# Designing a minibinder for the Emalynvirus head-to-tail stopper

Target, the head-to-tail stopper from Emalynvirus: MNVAVRYHKKEFLGLGGPEEYKEVNEVIAVYRDVPREMIPPSGEAILVEDTAYIIAGQLWDLKGHNVTLEVE

Starting minibinder, 80 residues: NRERERILRGIRSAEFREEGDNIILTIEYEDPETGRRAIIVFKVPKELLELPEEELEEFAEEFFGPFSDEFEEFIRRRRQ

Predicted complex (target, then binder):
């Protein structure tokens, strides 16, 4: 399985308040050829470059052999 | 006539660039119904381009959503 670790962040831009915003979608890590049984479930932590992130969700795309771990 | 179509109508610009080990898509967006403006950024590692074409296309559809065509165009141009 290909595993992507995804971080999502929304910031409101200073002058406009909530009427103007910046939304960032970042893949912070990609792991290839990961055995399916090694993929951690939601609620567990994953370590990326010495930082621990909590897995808030998983998106499974079986067509592409992809799992996206949504972290916070 | 879906949320996808509404989103596409709001795109004012879309630019891909390479920055370090990443590819960054920056979209300037204005919601056609409310006038709200956004800067939408997608950031992916260049390592992703090593995926087989089929897997890359499926990832792009999932990750970029309505902007996947712009990503695929960028990759095609980069390979020339």
């Amino acid at each position: 399985m290909n595993v992507a670790v995804r971080y999502h962040k929304k910031e409101f831009l200073g002058l406009g308040g909530p009427e103007e915003y910046k939304e960032v979608n970042e893949v912070i890590a990609v792991y290839r050829d990961v055995p399916r049984e090694m993929i951690p479930p939601s609620g567990e932590a994953i370590l990326v470059e010495d930082t621990a992130y909590i897995i808030a969700g998983q998106l499974w795309d079986l067509k592409g052999h992809n799992v996206t771990l949504e972290v916070e | 006539n879906r949320e996808r179509e509404r989103i596409l109508r709001g795109i004012r610009s879309a630019e891909f660039r390479e920055e370090g080990d990443n590819i960054i898509l920056t979209i300037e967006y204005e919601d056609p119904e409310t006038g709200r403006r956004a800067i939408i950024v997608f950031k992916v590692p260049k390592e992703l381009l090593e995926l087989p074409e089929e897997e890359l296309e499926e990832f792009a559809e999932e990750f970029f959503g309505p902007f996947s065509d712009e990503f695929e165009e960028f990759i095609r141009r980069r390979r020339q």

Every structure and every effect on binding described here is a computed prediction, not a measurement.

## The binder's third strand and the helix that follows

The first mutant, P45W, is computed to be strongly unfavorable against the starting design, which remains the current lead. Binder Pro45 rests on target Val27 and Val30, and with tryptophan there the complex has no reliable pose. The large indole ring probably cannot fit where the compact proline sits, and the backbone also loses proline's rigidity.

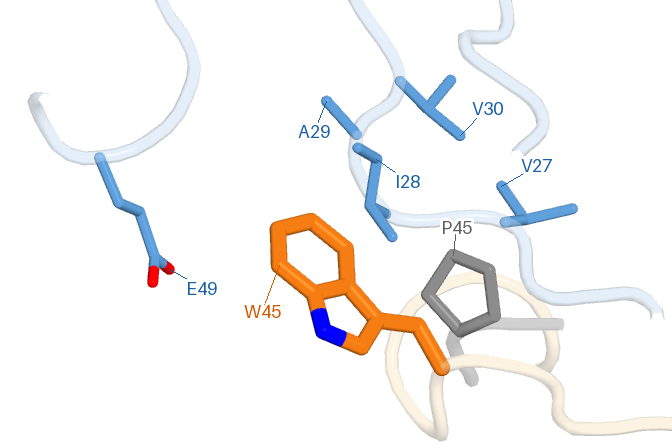
P45W near target Val27, Ile28, Ala29 and Val30, with the old side chain in gray, the new one in orange and target residues in blue. These views use one predicted model apiece and draw its polar contacts as dashes; the text goes by what most predictions agree on, which may be fewer bonds.

R36F is computed to be unfavorable. Binder Arg36 lies against target Tyr21 and close to the like charge of target Lys10, so an uncharged aromatic ring might seem a better match. Yet the mutant cannot be placed on the target with confidence, and the original contacts do not explain why.

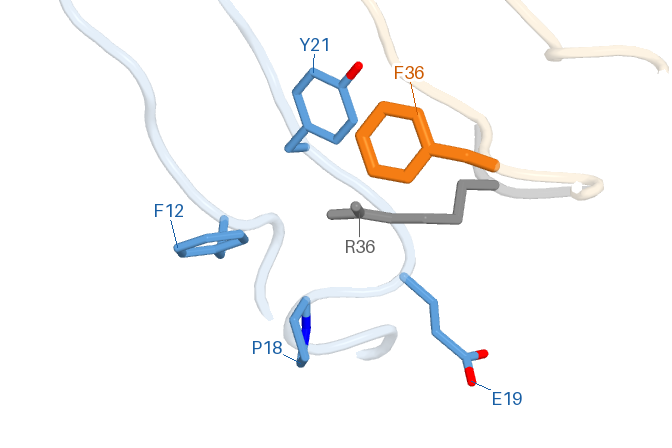
R36F, laid onto the earlier design's pose, with target Phe12, Pro18, Glu19 and Tyr21.

The prediction for A38L is unfavorable. The methyl group of binder Ala38 touches target Tyr21, between binder residues 37 and 39, which both hydrogen-bond to that tyrosine's backbone. Leucine leaves the binding mode uncertain, perhaps because extra bulk keeps the two backbones apart.

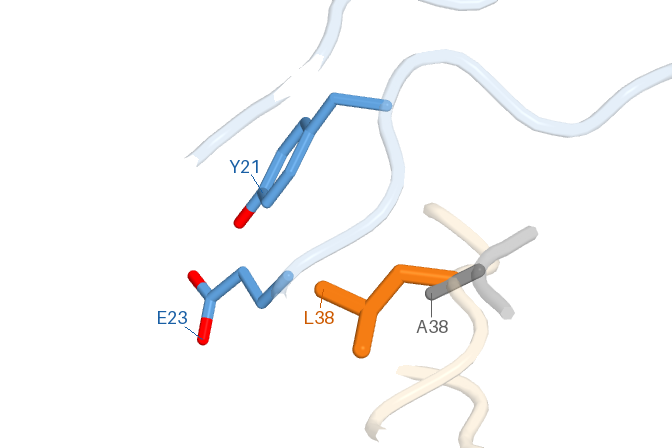
A38L beside target Tyr21 and Glu23.

Together, I39A, E50D and P52Q are computed to be unfavorable, and no dependable complex emerges. In the current lead, binder Ile39 pairs its backbone with target Tyr21 and Glu23 and leans on target Lys22, while binder Glu50 and Pro52 only graze target Arg32. Alanine offers less nonpolar surface and favors strands less than isoleucine, making I39A a plausible cause, but the three mutations are not separated.

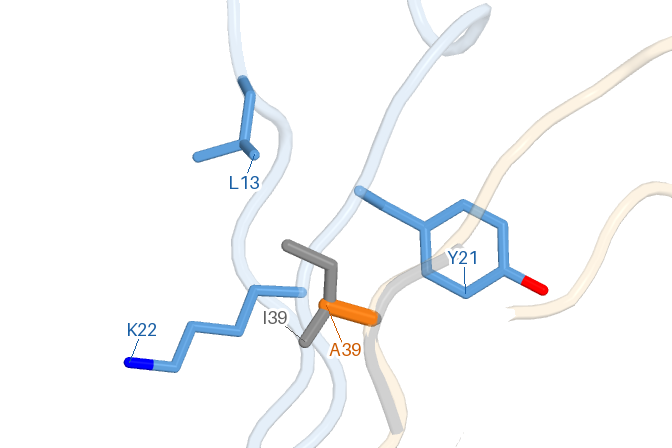
I39A with target Leu13, Tyr21 and Lys22.

V41R is computed to be strongly unfavorable. Binder Val41 forms backbone hydrogen bonds with target Glu23 and Asn25, and its side chain meets target Val24. With arginine, no convincing pose is found. A long, charged side chain is probably a poor substitute for a β-branched one that suits both the strand and its nonpolar partner.

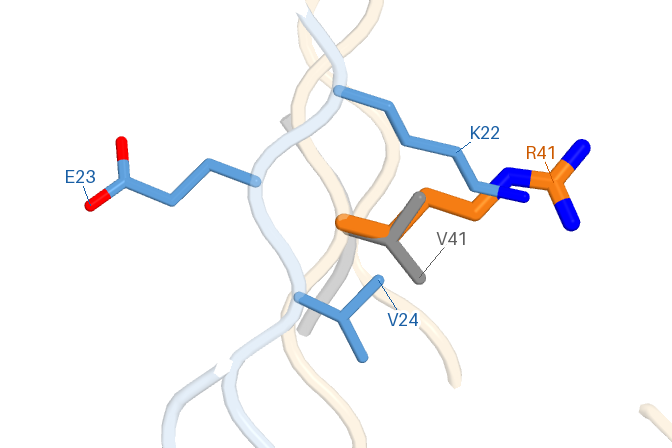
V41R, superposed on the earlier design's pose, with target Lys22, Glu23 and Val24.

L48K, in the binder's second helix, also comes out as strongly unfavorable in the computation. Leu48 only brushes target Val30, yet lysine leaves the complex without a trustworthy pose. So light a contact hardly accounts for the loss; the charge may disturb a nonpolar patch or the binder's own packing.

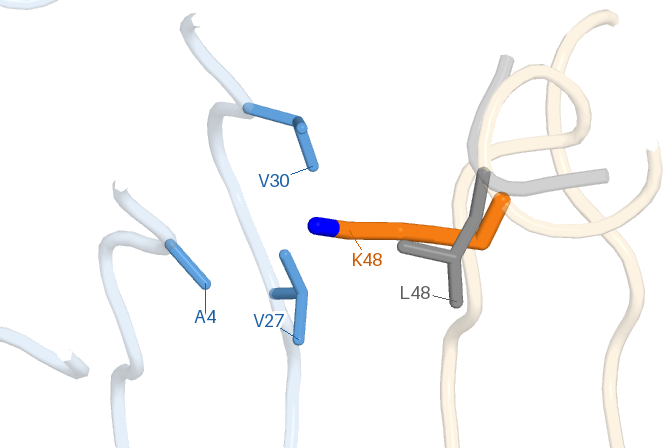
L48K, placed on the earlier design's pose, near target Ala4, Val27 and Val30.

## The third helix and the target's Thr68

F63Q is computed to be favorable, and this mutant becomes the current lead. Binder Phe63 lies against target Arg6, Asn25 and Val27, whereas glutamine hydrogen-bonds to target Arg6 and Thr68. Next door, binder Glu62 gains a hydrogen bond to Thr68 and no longer sits close to the negative charge of target Asp61. This largely polar patch appears better served by an amide, which can donate and accept hydrogen bonds, than by an aromatic ring.

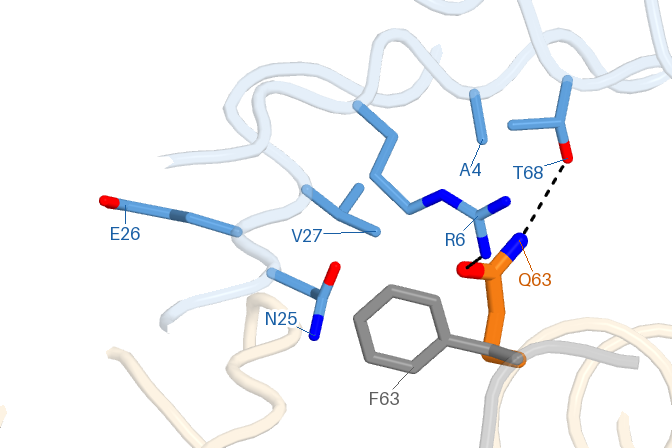
F63Q among target Arg6, Asn25, Val27 and Thr68.

The neighboring mutation E62Q is computed to be favorable as well and is carried forward. Binder Gln62 keeps the hydrogen bond to target Thr68, adds bonds to the backbone of target Leu59 and Asn66, and nestles against both residues. The likely reason is that glutamine has the same reach as glutamate but can donate hydrogen bonds to backbone carbonyls, which a carboxylate cannot.

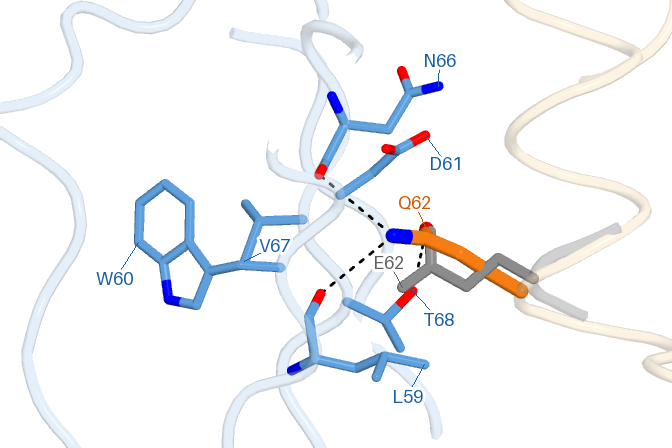
E62Q with target Leu59, Asp61, Asn66 and Thr68.

## The paired strand and the surface around the target's Arg32

Combining A38F, F42Q and P45R is computed to be strongly unfavorable. In the current lead, binder Ala38, Phe42 and Pro45 contact target Tyr21, Asn25 and Val27, respectively; the mutant has no credible pose. No single mutation can be blamed, although the result agrees with the earlier failures of larger side chains at positions 38 and 45.

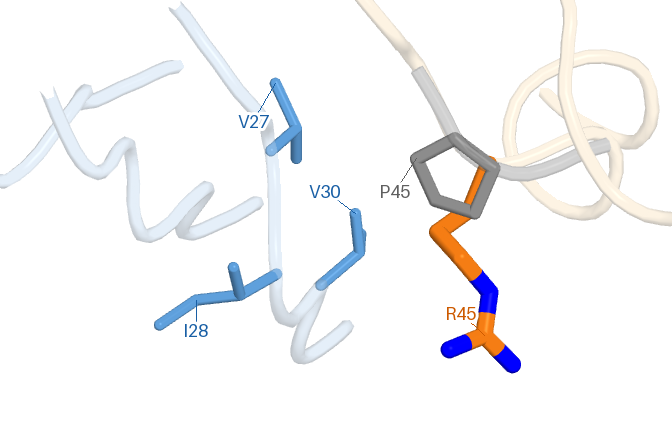
P45R near target Val27, Ile28 and Val30.

L51F is computed to be neutral and is not kept. Leu51, in a binder loop, lies on target Arg32. Phenylalanine keeps that contact and extends to target Val30, while binder Glu55 gains a salt bridge with Arg32. There is evidently room for the ring, but the added contacts bring no clear predicted benefit.

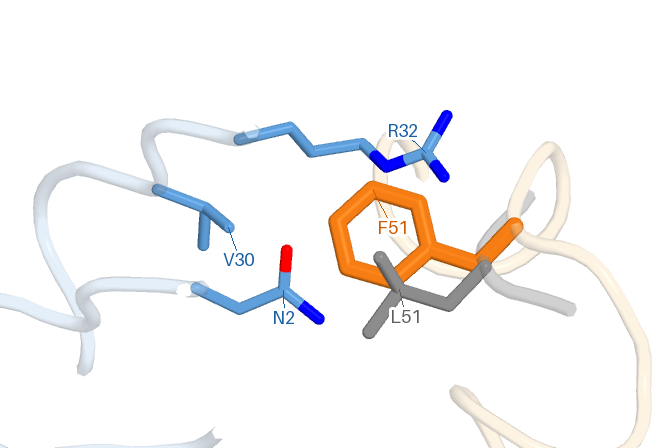
L51F with target Asn2, Val30 and Arg32.

The mutant carrying N1S, L48V and E58D is computed to be favorable and takes over as the current lead. Binder residue 1 has no lasting contact with the target in either form, and binder Val48 touches target Val30 more lightly than leucine does. Binder Asp58 stays against target Gly64, giving up glutamate's hydrogen bond to the backbone of target His65 but also its closeness to target Asp61. Binder Pro52 now settles on target Arg32, and binder Glu55 forms a salt bridge with that arginine.

Less repulsion from Asp61 is a reasonable explanation, though no mutation is tested alone. The salt bridge may not be enough by itself, since it also appears in the neutral L51F mutant.

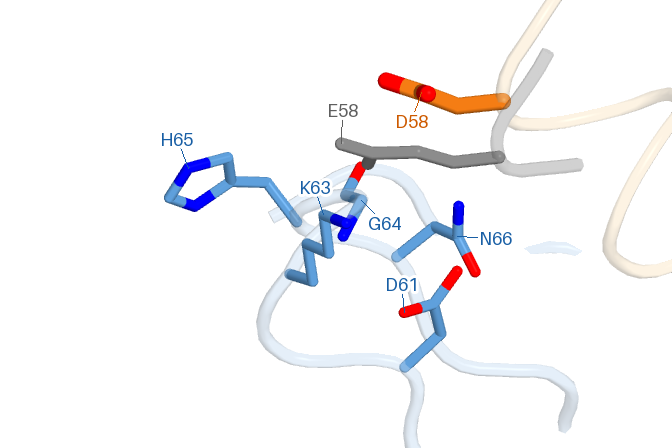
E58D near target Asp61, Gly64, His65 and Asn66.

P52S with Q62N is computed to be unfavorable. Binder Ser52 scarcely reaches target Arg32. Binder Asn62 hydrogen-bonds to target Asp61 and Asn66 but loses glutamine's bonds to target Thr68 and the Leu59 backbone. Binder Asp58 leaves target Gly64 and comes near Asp61, binder Glu55 approaches the like charge of target Asp33, and a hydrogen bond from binder Val41 to target Asn25 disappears. The shorter amide may pull the helix into a poorer position, but the loss of the loop proline could also contribute.

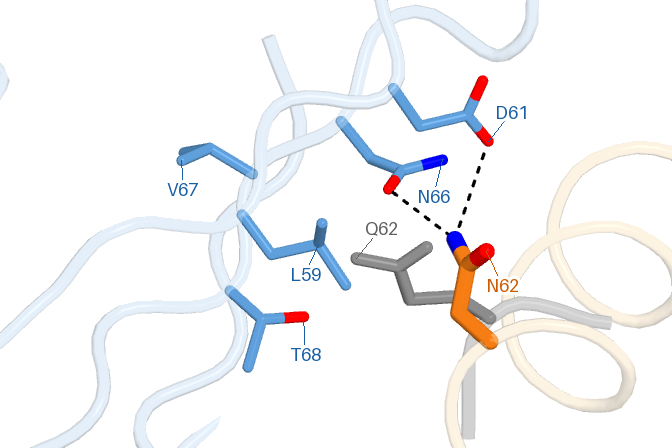
Q62N with target Leu59, Asp61, Asn66 and Thr68.

## The acidic residues along the target's strand

N22K and E70L together are computed to be favorable, and both enter the current lead. Asn22, on the binder's second strand, makes no steady contact with the target, but lysine reaches across to form a salt bridge with target Glu26 and a hydrogen bond to the backbone of target Val27. Position 70, in the binder's fourth helix, has no stable target contact before or after. A hydrogen bond between binder Val41 and target Asn25 drops out, although the strands stay paired. The lysine is the more obvious source of the gain, but an indirect effect of Leu70 cannot be excluded.

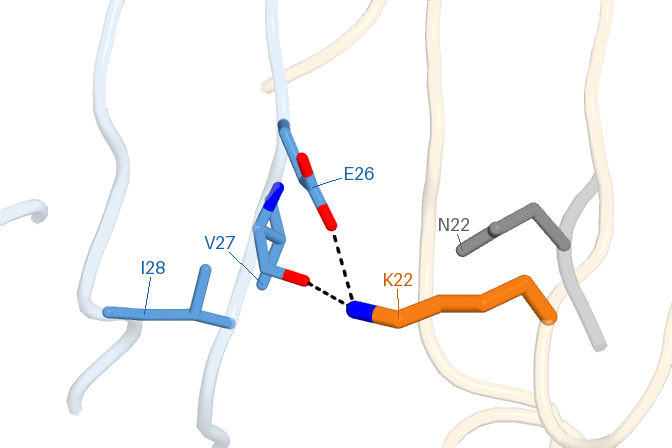
N22K with target Glu26, Val27 and Ile28.

The combination of R37Y, F42Q and E55D is computed to be strongly unfavorable. Binder Tyr37 retains the backbone pairing with target Glu19 and Tyr21 but loses arginine's packing and salt bridge with target Glu20. Binder Gln42 still lies on target Asn25. Binder Asp55 keeps the hydrogen bond to target Asn2 and adds bonds to target His65 and Asn66, but gives up the salt bridge with target Arg32. Binder Lys22 also loses its bond to the target's Val27 backbone. The broken ion pairs may be the main cost, though F42Q, present in both mutants that combine it with others and fail, remains a suspect.

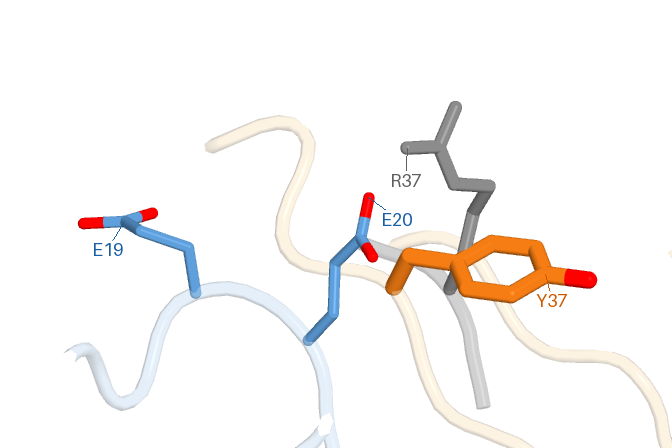
R37Y beside target Glu19 and Glu20.

## Side-chain packing across the interface

Y29W paired with L51F is computed to be neutral, so the current lead stands. Binder Tyr29 has no persistent target contact, and tryptophan just skims target Tyr21. Binder Phe51 again adds target Val30 to the contact with target Arg32, and binder Glu47 also comes to rest on Val30. As before, more aromatic surface at these sites yields no clear predicted gain.

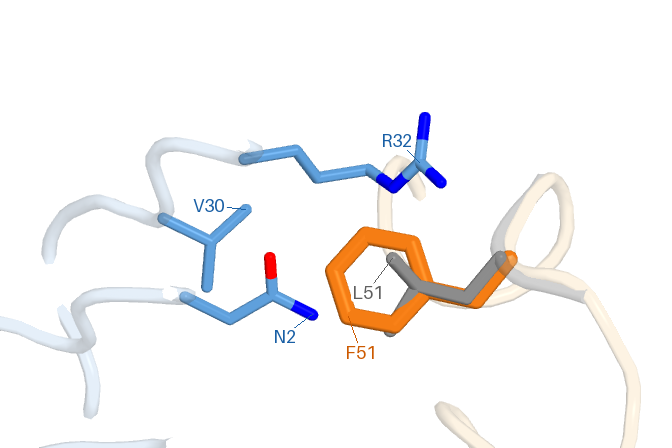
L51F, in the mutant that also carries Y29W, with target Asn2, Val30 and Arg32.

For P45M with E55M, the computed effect is unfavorable. Binder Met45 spreads over target Val27, Ile28, Ala29 and Val30, where proline touches only Val27. Binder Met55, however, loses glutamate's hydrogen bond to target Asn2 and salt bridge with target Arg32, barely meeting either residue. The bond from binder Lys22 to the target's Val27 backbone goes too. Either mutation could be responsible, and the broader nonpolar contact does not rescue the pair.

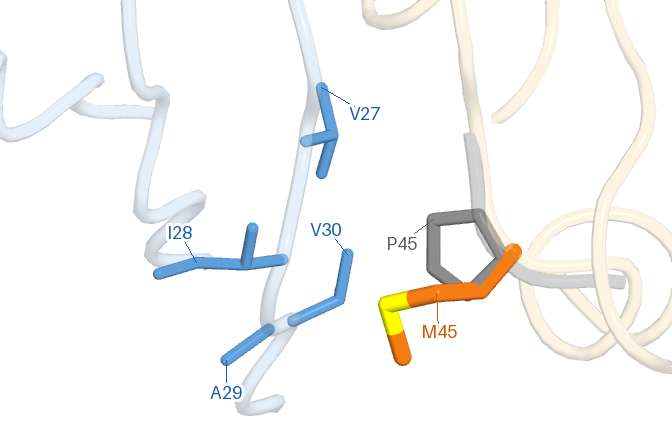
P45M along target Val27, Ile28, Ala29 and Val30.

V41I is computed to be neutral and is not adopted. Binder Ile41 preserves the backbone bonds to target Glu23 and Asn25 and the contact with target Val24, while binder Ile39 slips off target Lys22. Set beside V41R, this suggests that the site accepts a little more bulk if the side chain stays nonpolar and β-branched.

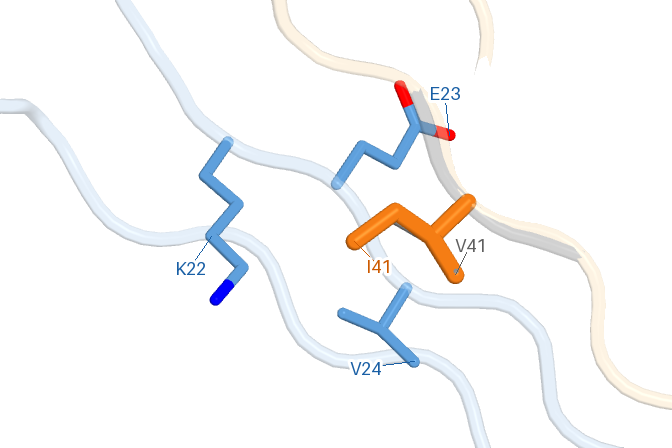
V41I with target Lys22, Glu23 and Val24.

The computation finds I75V neutral, leaving the current lead unchanged. Neither isoleucine nor valine at this position in the binder's fourth helix makes steady contact with the target, so little effect is expected from trimming a methyl group.

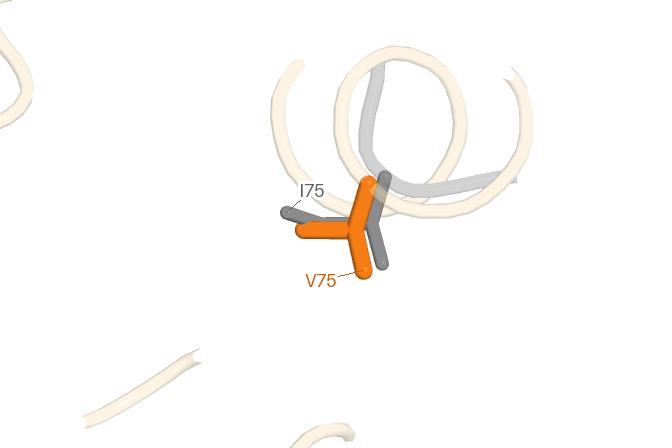
I75V, with no target residue close enough to be drawn.

D58N is also computed to be neutral and is not retained. Binder Asn58 keeps the contact with target Gly64 and adds a hydrogen bond to its backbone. Aspartate here already avoids target Asp61, so removing the charge probably has little repulsion to relieve.

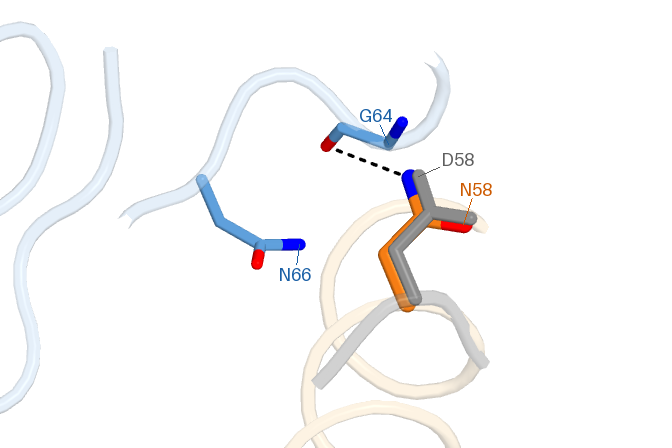
D58N near target Gly64 and Asn66.

## The whole interface

The best design carries N1S, N22K, L48V, E58D, E62Q, F63Q and E70L. It is computed to be far more favorable than the start, and its interface is predicted with confidence.

Final minibinder: SRERERILRGIRSAEFREEGDKIILTIEYEDPETGRRAIIVFKVPKEVLELPEEELEDFAEQQFGPFSDLFEEFIRRRRQ

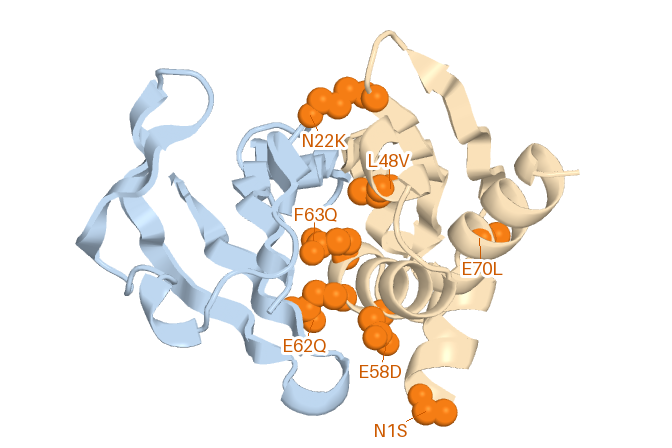
The whole final complex, with the target in pale blue, the binder in pale orange and the side chains that differ from the start as orange spheres.

The predictions favor a binder whose strand pairs, through residues 37, 39, 41 and 43, with the backbone of target Glu19, Tyr21, Glu23, Asn25 and Val27. Along that strand they favor a small alanine at 38 against target Tyr21, valine or isoleucine at 41 against target Val24, and proline at 45 against target Val27. Binder Arg36 is better kept than replaced by phenylalanine, and position 48 should stay nonpolar. Binder Ile39 and Phe42 also look worth keeping, though they are changed only alongside other residues.

On the binder's third helix, the best-supported choices are glutamine at 63, for target Arg6 and Thr68, and glutamine at 62, for Thr68 and the target's Leu59 backbone. A short aspartate or asparagine suits 58, beside target Gly64. Evidence from combined mutations also favors complementary charges: binder Arg37 for target Glu20, binder Lys22 for target Glu26, and binder Glu55 for target Arg32.

The predictions argue against bulk at binder positions 38 and 45, positive charge at 41 and 48, and acidic side chains that reach toward target Asp61. Additional contacts alone, such as those of phenylalanine at 51, do not assure a better predicted interface.